Client: The target is a DUF3168 domain-containing protein from Sphingomonadaceae, and the binder is a nanobody.

Target sequence: MSGADVVTGSDIIGALLRGYEPLTRFVPSDRIKAGRLGTTPLPALVITMISSVDRQTLKRGRMVRRTDRISVTVRAESHRDRKFAIRLIRLACADRTGRIAGAERVSVLTAGKGPEVDGPADSFEQAQDFKVSFDEPAF

Starting nanobody: DVQLVESGGGLVQPGGSLRLSCAASESLSISELMAWYRQGPGEQRELVAVIIDDDLTYYADSVKGRFTISRDNAKNMVYLLMSNLRPEDTAVYYCNRSKNGPWGQGTQVTVSS

Predicted complex (target, then binder):
Amino acid sequence: MSGADVVTGSDIIGALLRGYEPLTRFVPSDRIKAGRLGTTPLPALVITMISSVDRQTLKRGRMVRRTDRISVTVRAESHRDRKFAIRLIRLACADRTGRIAGAERVSVLTAGKGPEVDGPADSFEQAQDFKVSFDEPAF
Amino acid sequence: DVQLVESGGGLVQPGGSLRLSCAASESLSISELMAWYRQGPGEQRELVAVIIDDDLTYYADSVKGRFTISRDNAKNMVYLLMSNLRPEDTAVYYCNRSKNGPWGQGTQVTVSS
Repeated sequence: MSGADVVTGSDIIGALLRGYEPLTRFVPSDRIKAGRLGTTPLPALVITMISSVDRQTLKRGRMVRRTDRISVTVRAESHRDRKFAIRLIRLACADRTGRIAGAERVSVLTAGKGPEVDGPADSFEQAQDFKVSFDEPAF
Repeated sequence: DVQLVESGGGLVQPGGSLRLSCAASESLSISELMAWYRQGPGEQRELVAVIIDDDLTYYADSVKGRFTISRDNAKNMVYLLMSNLRPEDTAVYYCNRSKNGPWGQGTQVTVSS
């Protein structure tokens, strides 16, 4: 991410996922995708931004507080692999704070799990959602 | 801080068995991830086995079917039972909690004929 680009909640979640070795041993970093999985080998994860909200303070500063709702969807070959991946995703991301992926005052909270559903080619899918709050430069 | 101390390593012949132990200074949460890693000579530290809860386990392909991770929360212990050991299993073995670091001293396992 260049200094001119705005960091997103997806970038923050991606950094946390790729930085957690127990997860990347199970789901290699090249199987952690933004947007679409396509024909990615399983198990795999896709990171999707659901929504983004920012809040300005009454005293205008150089920063605004932004909250992104991010969904991390697992696609796996079995029910067990899906459960294992969801637990690893939560361990990697939940309750993380600080400076992450270049964003300041990051706070990551879980925001619910989606249903367990069937995916393509008899795969097993489930999403874990997060609310990612951080300071963003105001321009 | 929870301290983790590895033990049970030693010299063993190929095909032999060892049980490694990881003692925690405080009670371990059953929901916490516990893992064994190893680092061979001149190699990067690699994940060997993971346990979440009492029964959700994962093994590296190189040890699958030969190693078993388990935990005894009443004793604040995590174990790695290693069977049918090979020279390639020679390494310093470390246990760790759900997040990166800090690392303990480890316990040396040497498999040689």

What is the site like?

Consultant: It is mostly helical, mixing the target's hydrophobic Y20, P22, F26, F84, L88 and L91 with charged E21, R25, R80, K83 and R87. Numbering runs sequentially along each chain, with no antibody scheme. Every structure and outcome here is predicted, and none is measured.

Client: The first step is S98G, in CDR3. Can this variant out-bind the starting design?

Consultant: Yes, it is predicted to, by a wide margin. The start has no reliable placement on the target, whereas the variant settles with G98 grazing target Y20 and P22. Losing the side chain may let the loop approach or bend more easily. This becomes the running best.

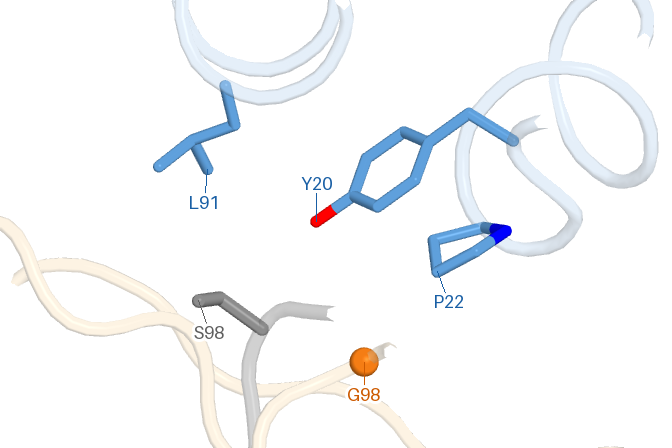
S98G beside target Y20, P22 and L91, with the old side chain gray, the new residue orange and target residues blue. In every panel, a dashed line is a polar contact in that particular model; the text goes by what most predictions agree on, which may be fewer bonds.

Client: True or false: D55I with T57H, both in CDR2, would boost affinity.

Consultant: False; predicted affinity goes down. D55's backbone hydrogen bond to target R80 disappears, and although H57 makes one, binder L56 loses its packing against target K83. Neither mutation can be blamed separately, and both are dropped.

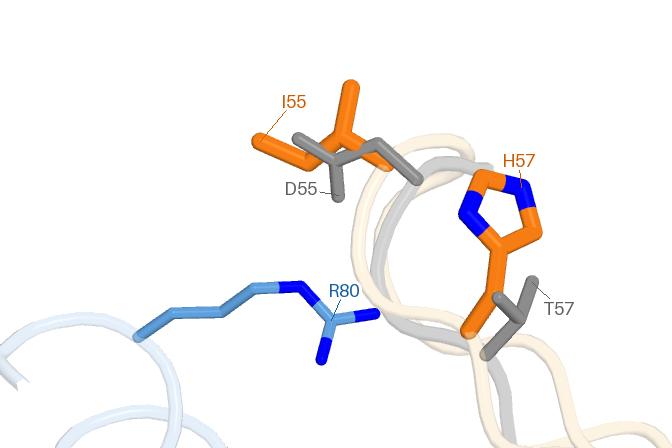
D55I and T57H with target R80.

Client: Evaluate V50W, in CDR2, against the running best.

Consultant: It probably underperforms. Valine only brushes target F84, while tryptophan packs against P22, F84 and L88. However, binder L33 loses target P22, and binder Y58 loses target F26 and its hydrogen bond to R25. The large ring seems to displace its neighbours, so valine stays.

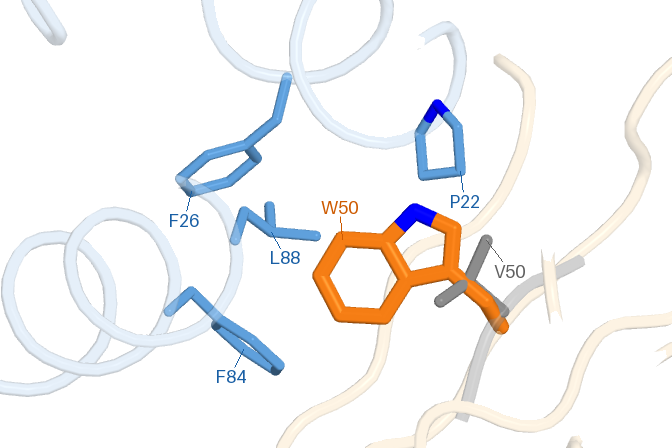
V50W among target P22, F26, F84 and L88.

Client: Quick question: does S31N, in CDR1, improve binding?

Consultant: No, predicted binding stays about the same. Serine skims target R87, whereas asparagine packs against it and forms hydrogen bonds, including a backbone one. These may only repay the cost of shedding water. The mutation is set aside.

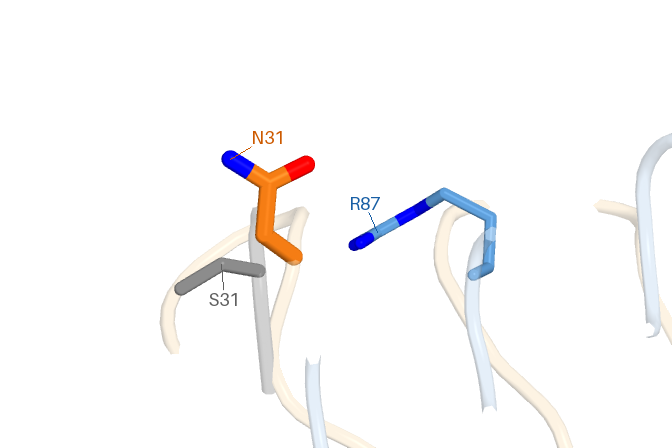
S31N next to target R87.

Client: Will the target be bound less tightly after L33M, in CDR1?

Consultant: Yes, far less tightly in the prediction. Leucine rests against target P22 and L91, and with methionine no dependable binding arrangement emerges. A flexible, unbranched chain may fill that spot poorly, so leucine stays.

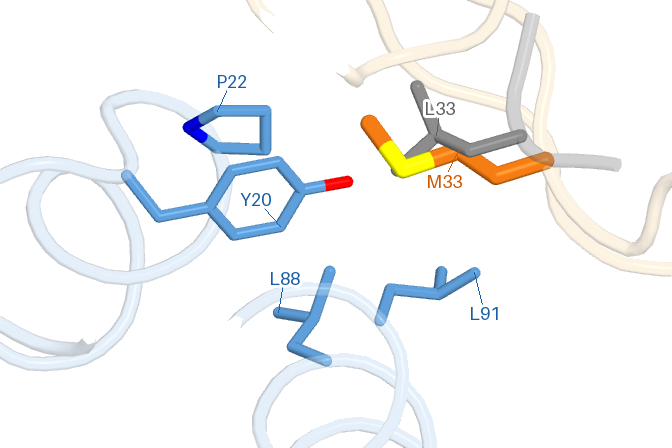
L33M among target Y20, P22, L88 and L91.

Client: Tell me what R97K, in CDR3, does to affinity.

Consultant: It leaves predicted affinity essentially unchanged. Neither residue keeps a lasting contact with the target, and both are positive. R97 remains.

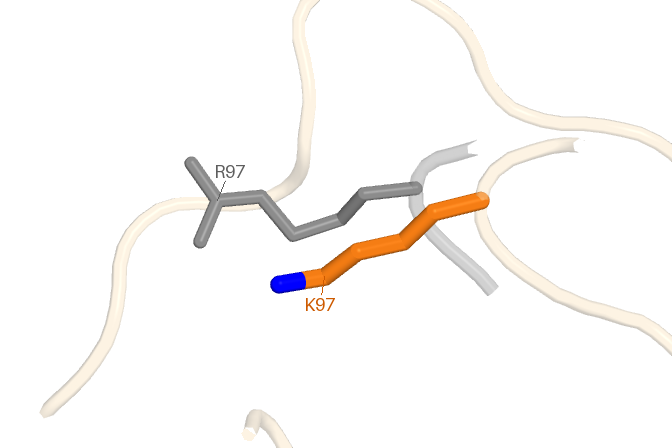
R97K, with no target residue near enough to draw.

Client: Can the D53P variant, in CDR2, out-bind the running best?

Consultant: No, it is predicted to fall far short and is dropped. Aspartate forms a salt bridge with target R87, while the proline variant finds no convincing fit. Proline removes the charge and may also distort the loop.

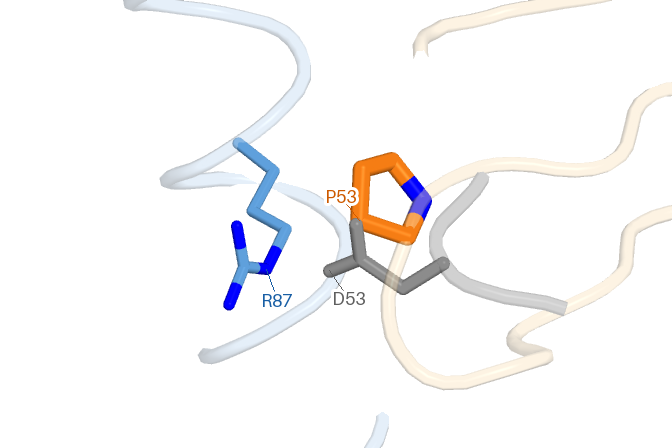
D53P beside target R87.

Client: True or false: D53S would boost affinity.

Consultant: False; computed affinity goes down. The salt bridge to target R87 becomes a hydrogen bond, plausibly a weaker link here, and binder Y58 loses its hydrogen bond to the backbone of target R25. The running best is unchanged.

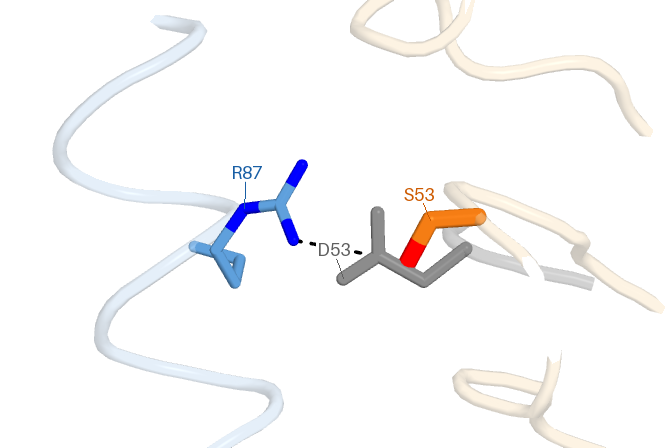
D53S beside target R87.

Client: Evaluate L33F, in CDR1, against the running best.

Consultant: It probably underperforms by a lot and is dropped. Leucine's packing against target P22 and L91 gives way to an uncertain placement of the whole binder. Since methionine also fares badly, shape seems to matter beyond hydrophobicity.

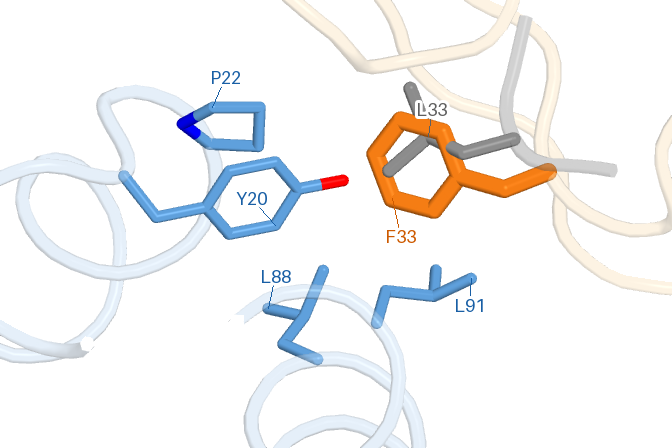
L33F among target Y20, P22, L88 and L91.

Client: Does L56K, in CDR2, make it bind better?

Consultant: No, it is predicted to bind far worse. Leucine lies against target K83 and F84, and the lysine variant has no settled position. Positive charge beside K83, with less hydrophobic cover for F84, is a likely cause. L56 stays.

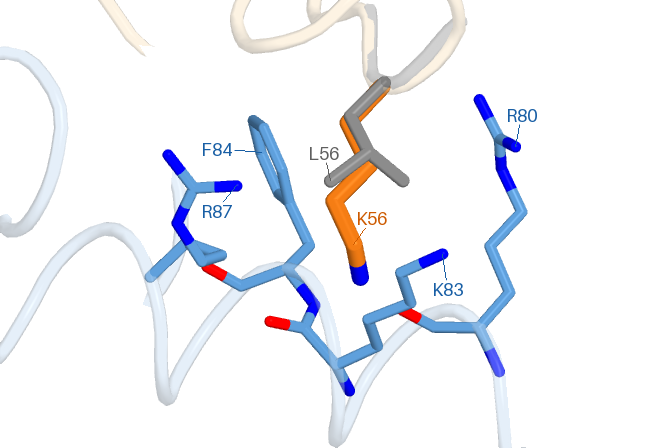
L56K laid onto the earlier design's pose, with target R80, K83, F84 and R87.

Client: Will the target be bound less tightly after Y58L, in CDR2?

Consultant: No, more tightly, by prediction. Leucine keeps tyrosine's packing against target R25, F26 and F84 while giving up the hydrogen bond to R25's backbone. That bond appears dispensable, and the smaller side chain may fit more comfortably. Y58L joins S98G in the running best.

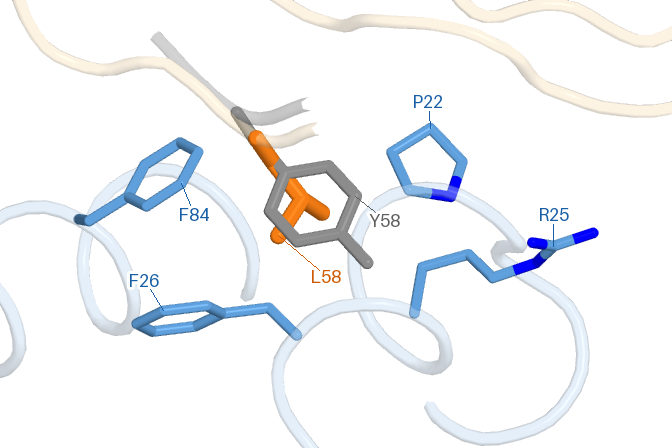
Y58L among target P22, R25, F26 and F84.

Client: Tell me what S31N does on this new background.

Consultant: It leaves expected affinity about level. Serine already has a backbone hydrogen bond with target R87, and asparagine adds another hydrogen bond without evident benefit. This step is not carried forward.

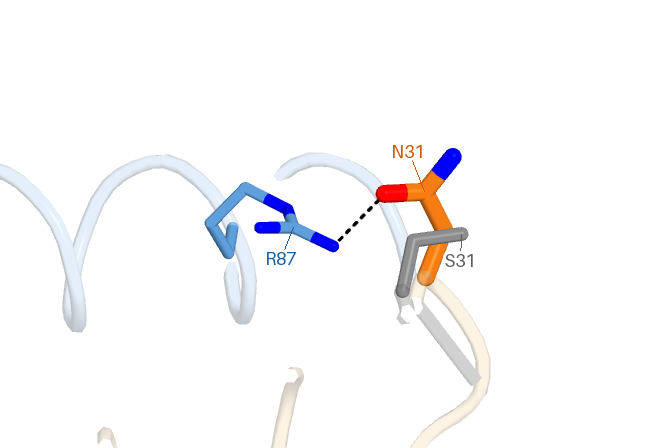
S31N with target R87.

Client: Can a variant with V50I and L58V, both in CDR2, out-bind the running best?

Consultant: No, it falls far short in the prediction. I50 turns light contact with target P22 and F84 into packing, but V58 loses target R25, keeping F26 and F84. Binder framework residue L47 also leaves target E21, and binder T57 loses its backbone hydrogen bond to target R80. Valine may be too short at 58, though this step cannot separate the mutations. Both are dropped.

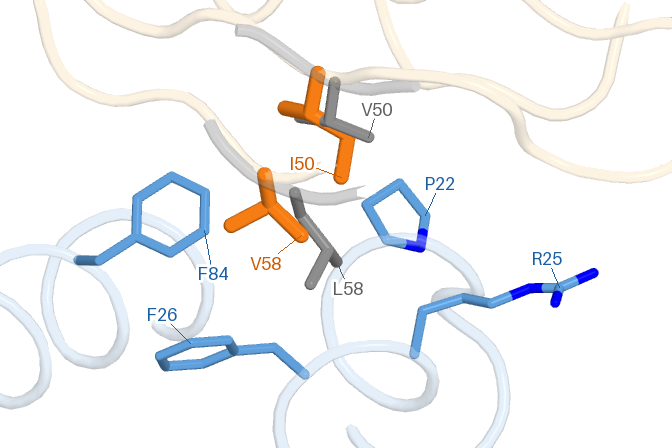
V50I and L58V with target P22, R25, F26 and F84.

Client: True or false: D53N would boost affinity.

Consultant: False; predicted affinity drops sharply, so it is not kept. Asparagine is similar in size to aspartate but neutral, and the salt bridge with target R87 dwindles to a glancing contact. Lost charge may contribute, but cannot explain why serine cost less earlier.

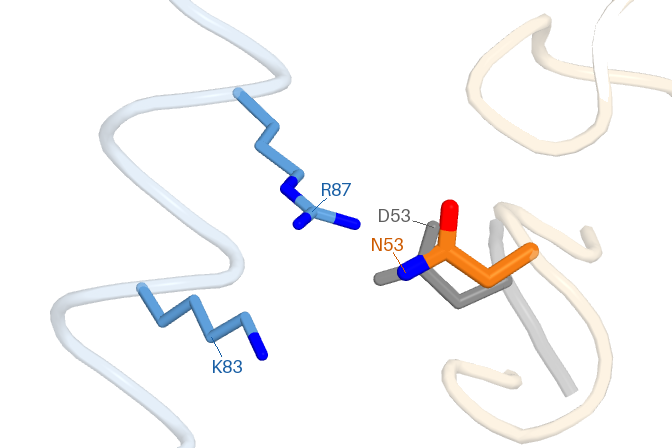
D53N near target K83 and R87.

Client: Evaluate S31N and D53S together against the running best.

Consultant: The pair probably outperforms it and is carried forward. N31 hydrogen-bonds to target R87 in place of serine's backbone bond, S53 gives up the salt bridge and has no stable contact, and binder D55 gains a salt bridge to target K83. Separately, S31N ties and D53S, on the Y58 background, loses. Perhaps N31 satisfies R87 while S53 frees the loop to reach K83.

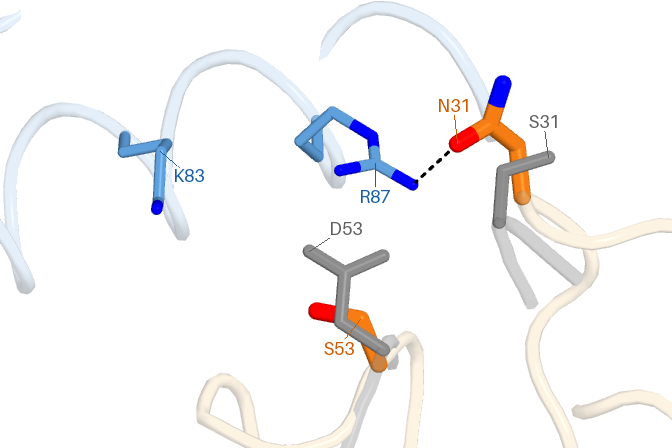
S31N and D53S with target K83 and R87.

Client: Does L33F in CDR1 with R97Y in CDR3 improve binding?

Consultant: No, modelled binding is far worse, and both are dropped. Beforehand, L33 packs against target P22 and L91 while R97 has no regular partner; afterwards, the binder cannot be placed reliably. L33F does that alone, so it may account for the loss.

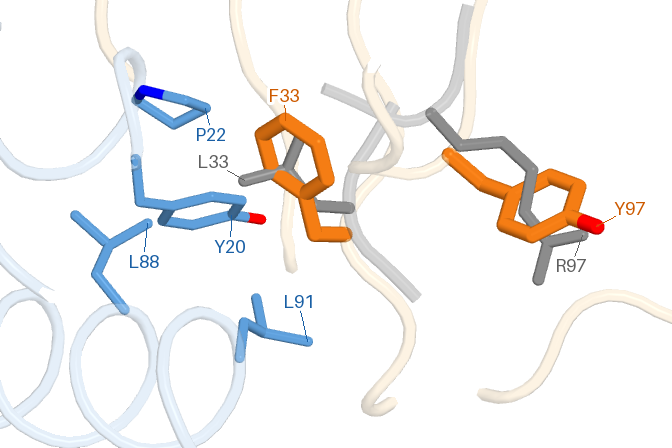
L33F and R97Y with target Y20, P22, L88 and L91.

Client: Will the target be bound less tightly after D55V with T57E, in CDR2?

Consultant: Yes, a much looser hold is predicted. V55 packs against target R80 and F84, but the K83 salt bridge and both positions' backbone bonds to R80 vanish, leaving E57 without a steady partner. The binder shifts: its L47 and V50 gain target P22 and its L56 gains F26, while its N31, L33 and L47 lose their holds on R87, P22 and R25, respectively. The new packing apparently cannot compensate, and neither mutation is kept.

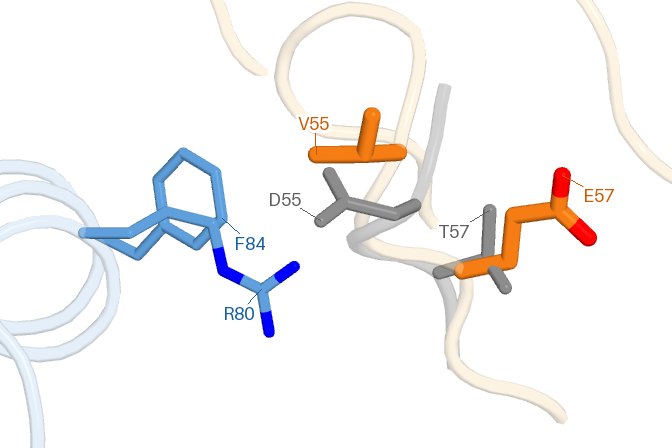
D55V and T57E with target R80 and F84, the old binder laid onto the new pose.

Client: Tell me what D55G does to affinity.

Consultant: It lowers predicted affinity greatly. Glycine loses the salt bridge to target K83 and the backbone bond to R80. Binder T57 also loses its bond to R80, and binder L33 comes off target P22. Aspartate may both supply charge and brace the loop, so it stays.

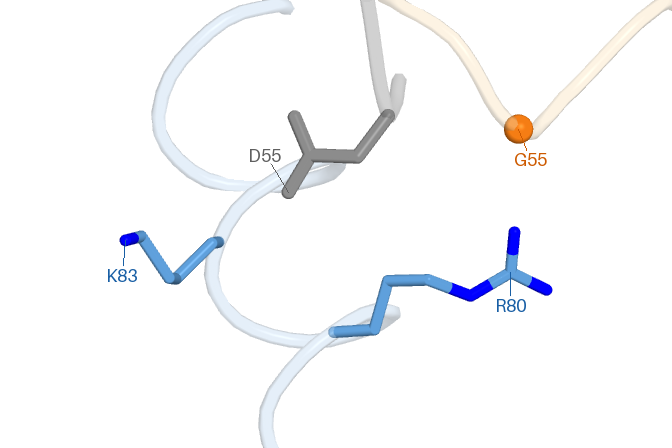
D55G near target R80 and K83.

Client: Which design is best overall?

Consultant: The one carrying S31N, D53S, Y58L and S98G. It is predicted to bind far better than the start, with a confidently modelled interface.

Final sequence: DVQLVESGGGLVQPGGSLRLSCAASESLSINELMAWYRQGPGEQRELVAVIISDDLTLYADSVKGRFTISRDNAKNMVYLLMSNLRPEDTAVYYCNRGKNGPWGQGTQVTVSS

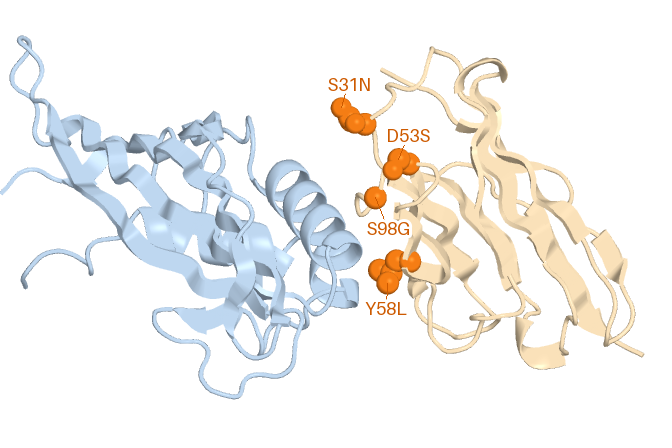
The final complex, with the target pale blue, the binder pale orange and side chains that differ from the start as orange spheres.

Client: What does this target want from a binder?

Consultant: The predictions favor medium-sized, branched hydrophobic side chains: binder L33 on target P22 and L91, L47 on E21 and R25, I52 on F84 and R87, L56 on K83 and F84, and L58 on R25, F26 and F84. They also favor glycine over serine at binder position 98.

For the target's basic residues, they favor polar partners: binder D55 pairing with K83, backbone hydrogen bonds from D55 and T57 to R80 and from L47 to R25, and N31 bonding to R87, with serine at 53.

They argue against methionine or phenylalanine at binder position 33, tryptophan at 50, lysine at 56, removing D55, and replacing D53 on its own. Extra contacts at one position tend not to pay when others are lost.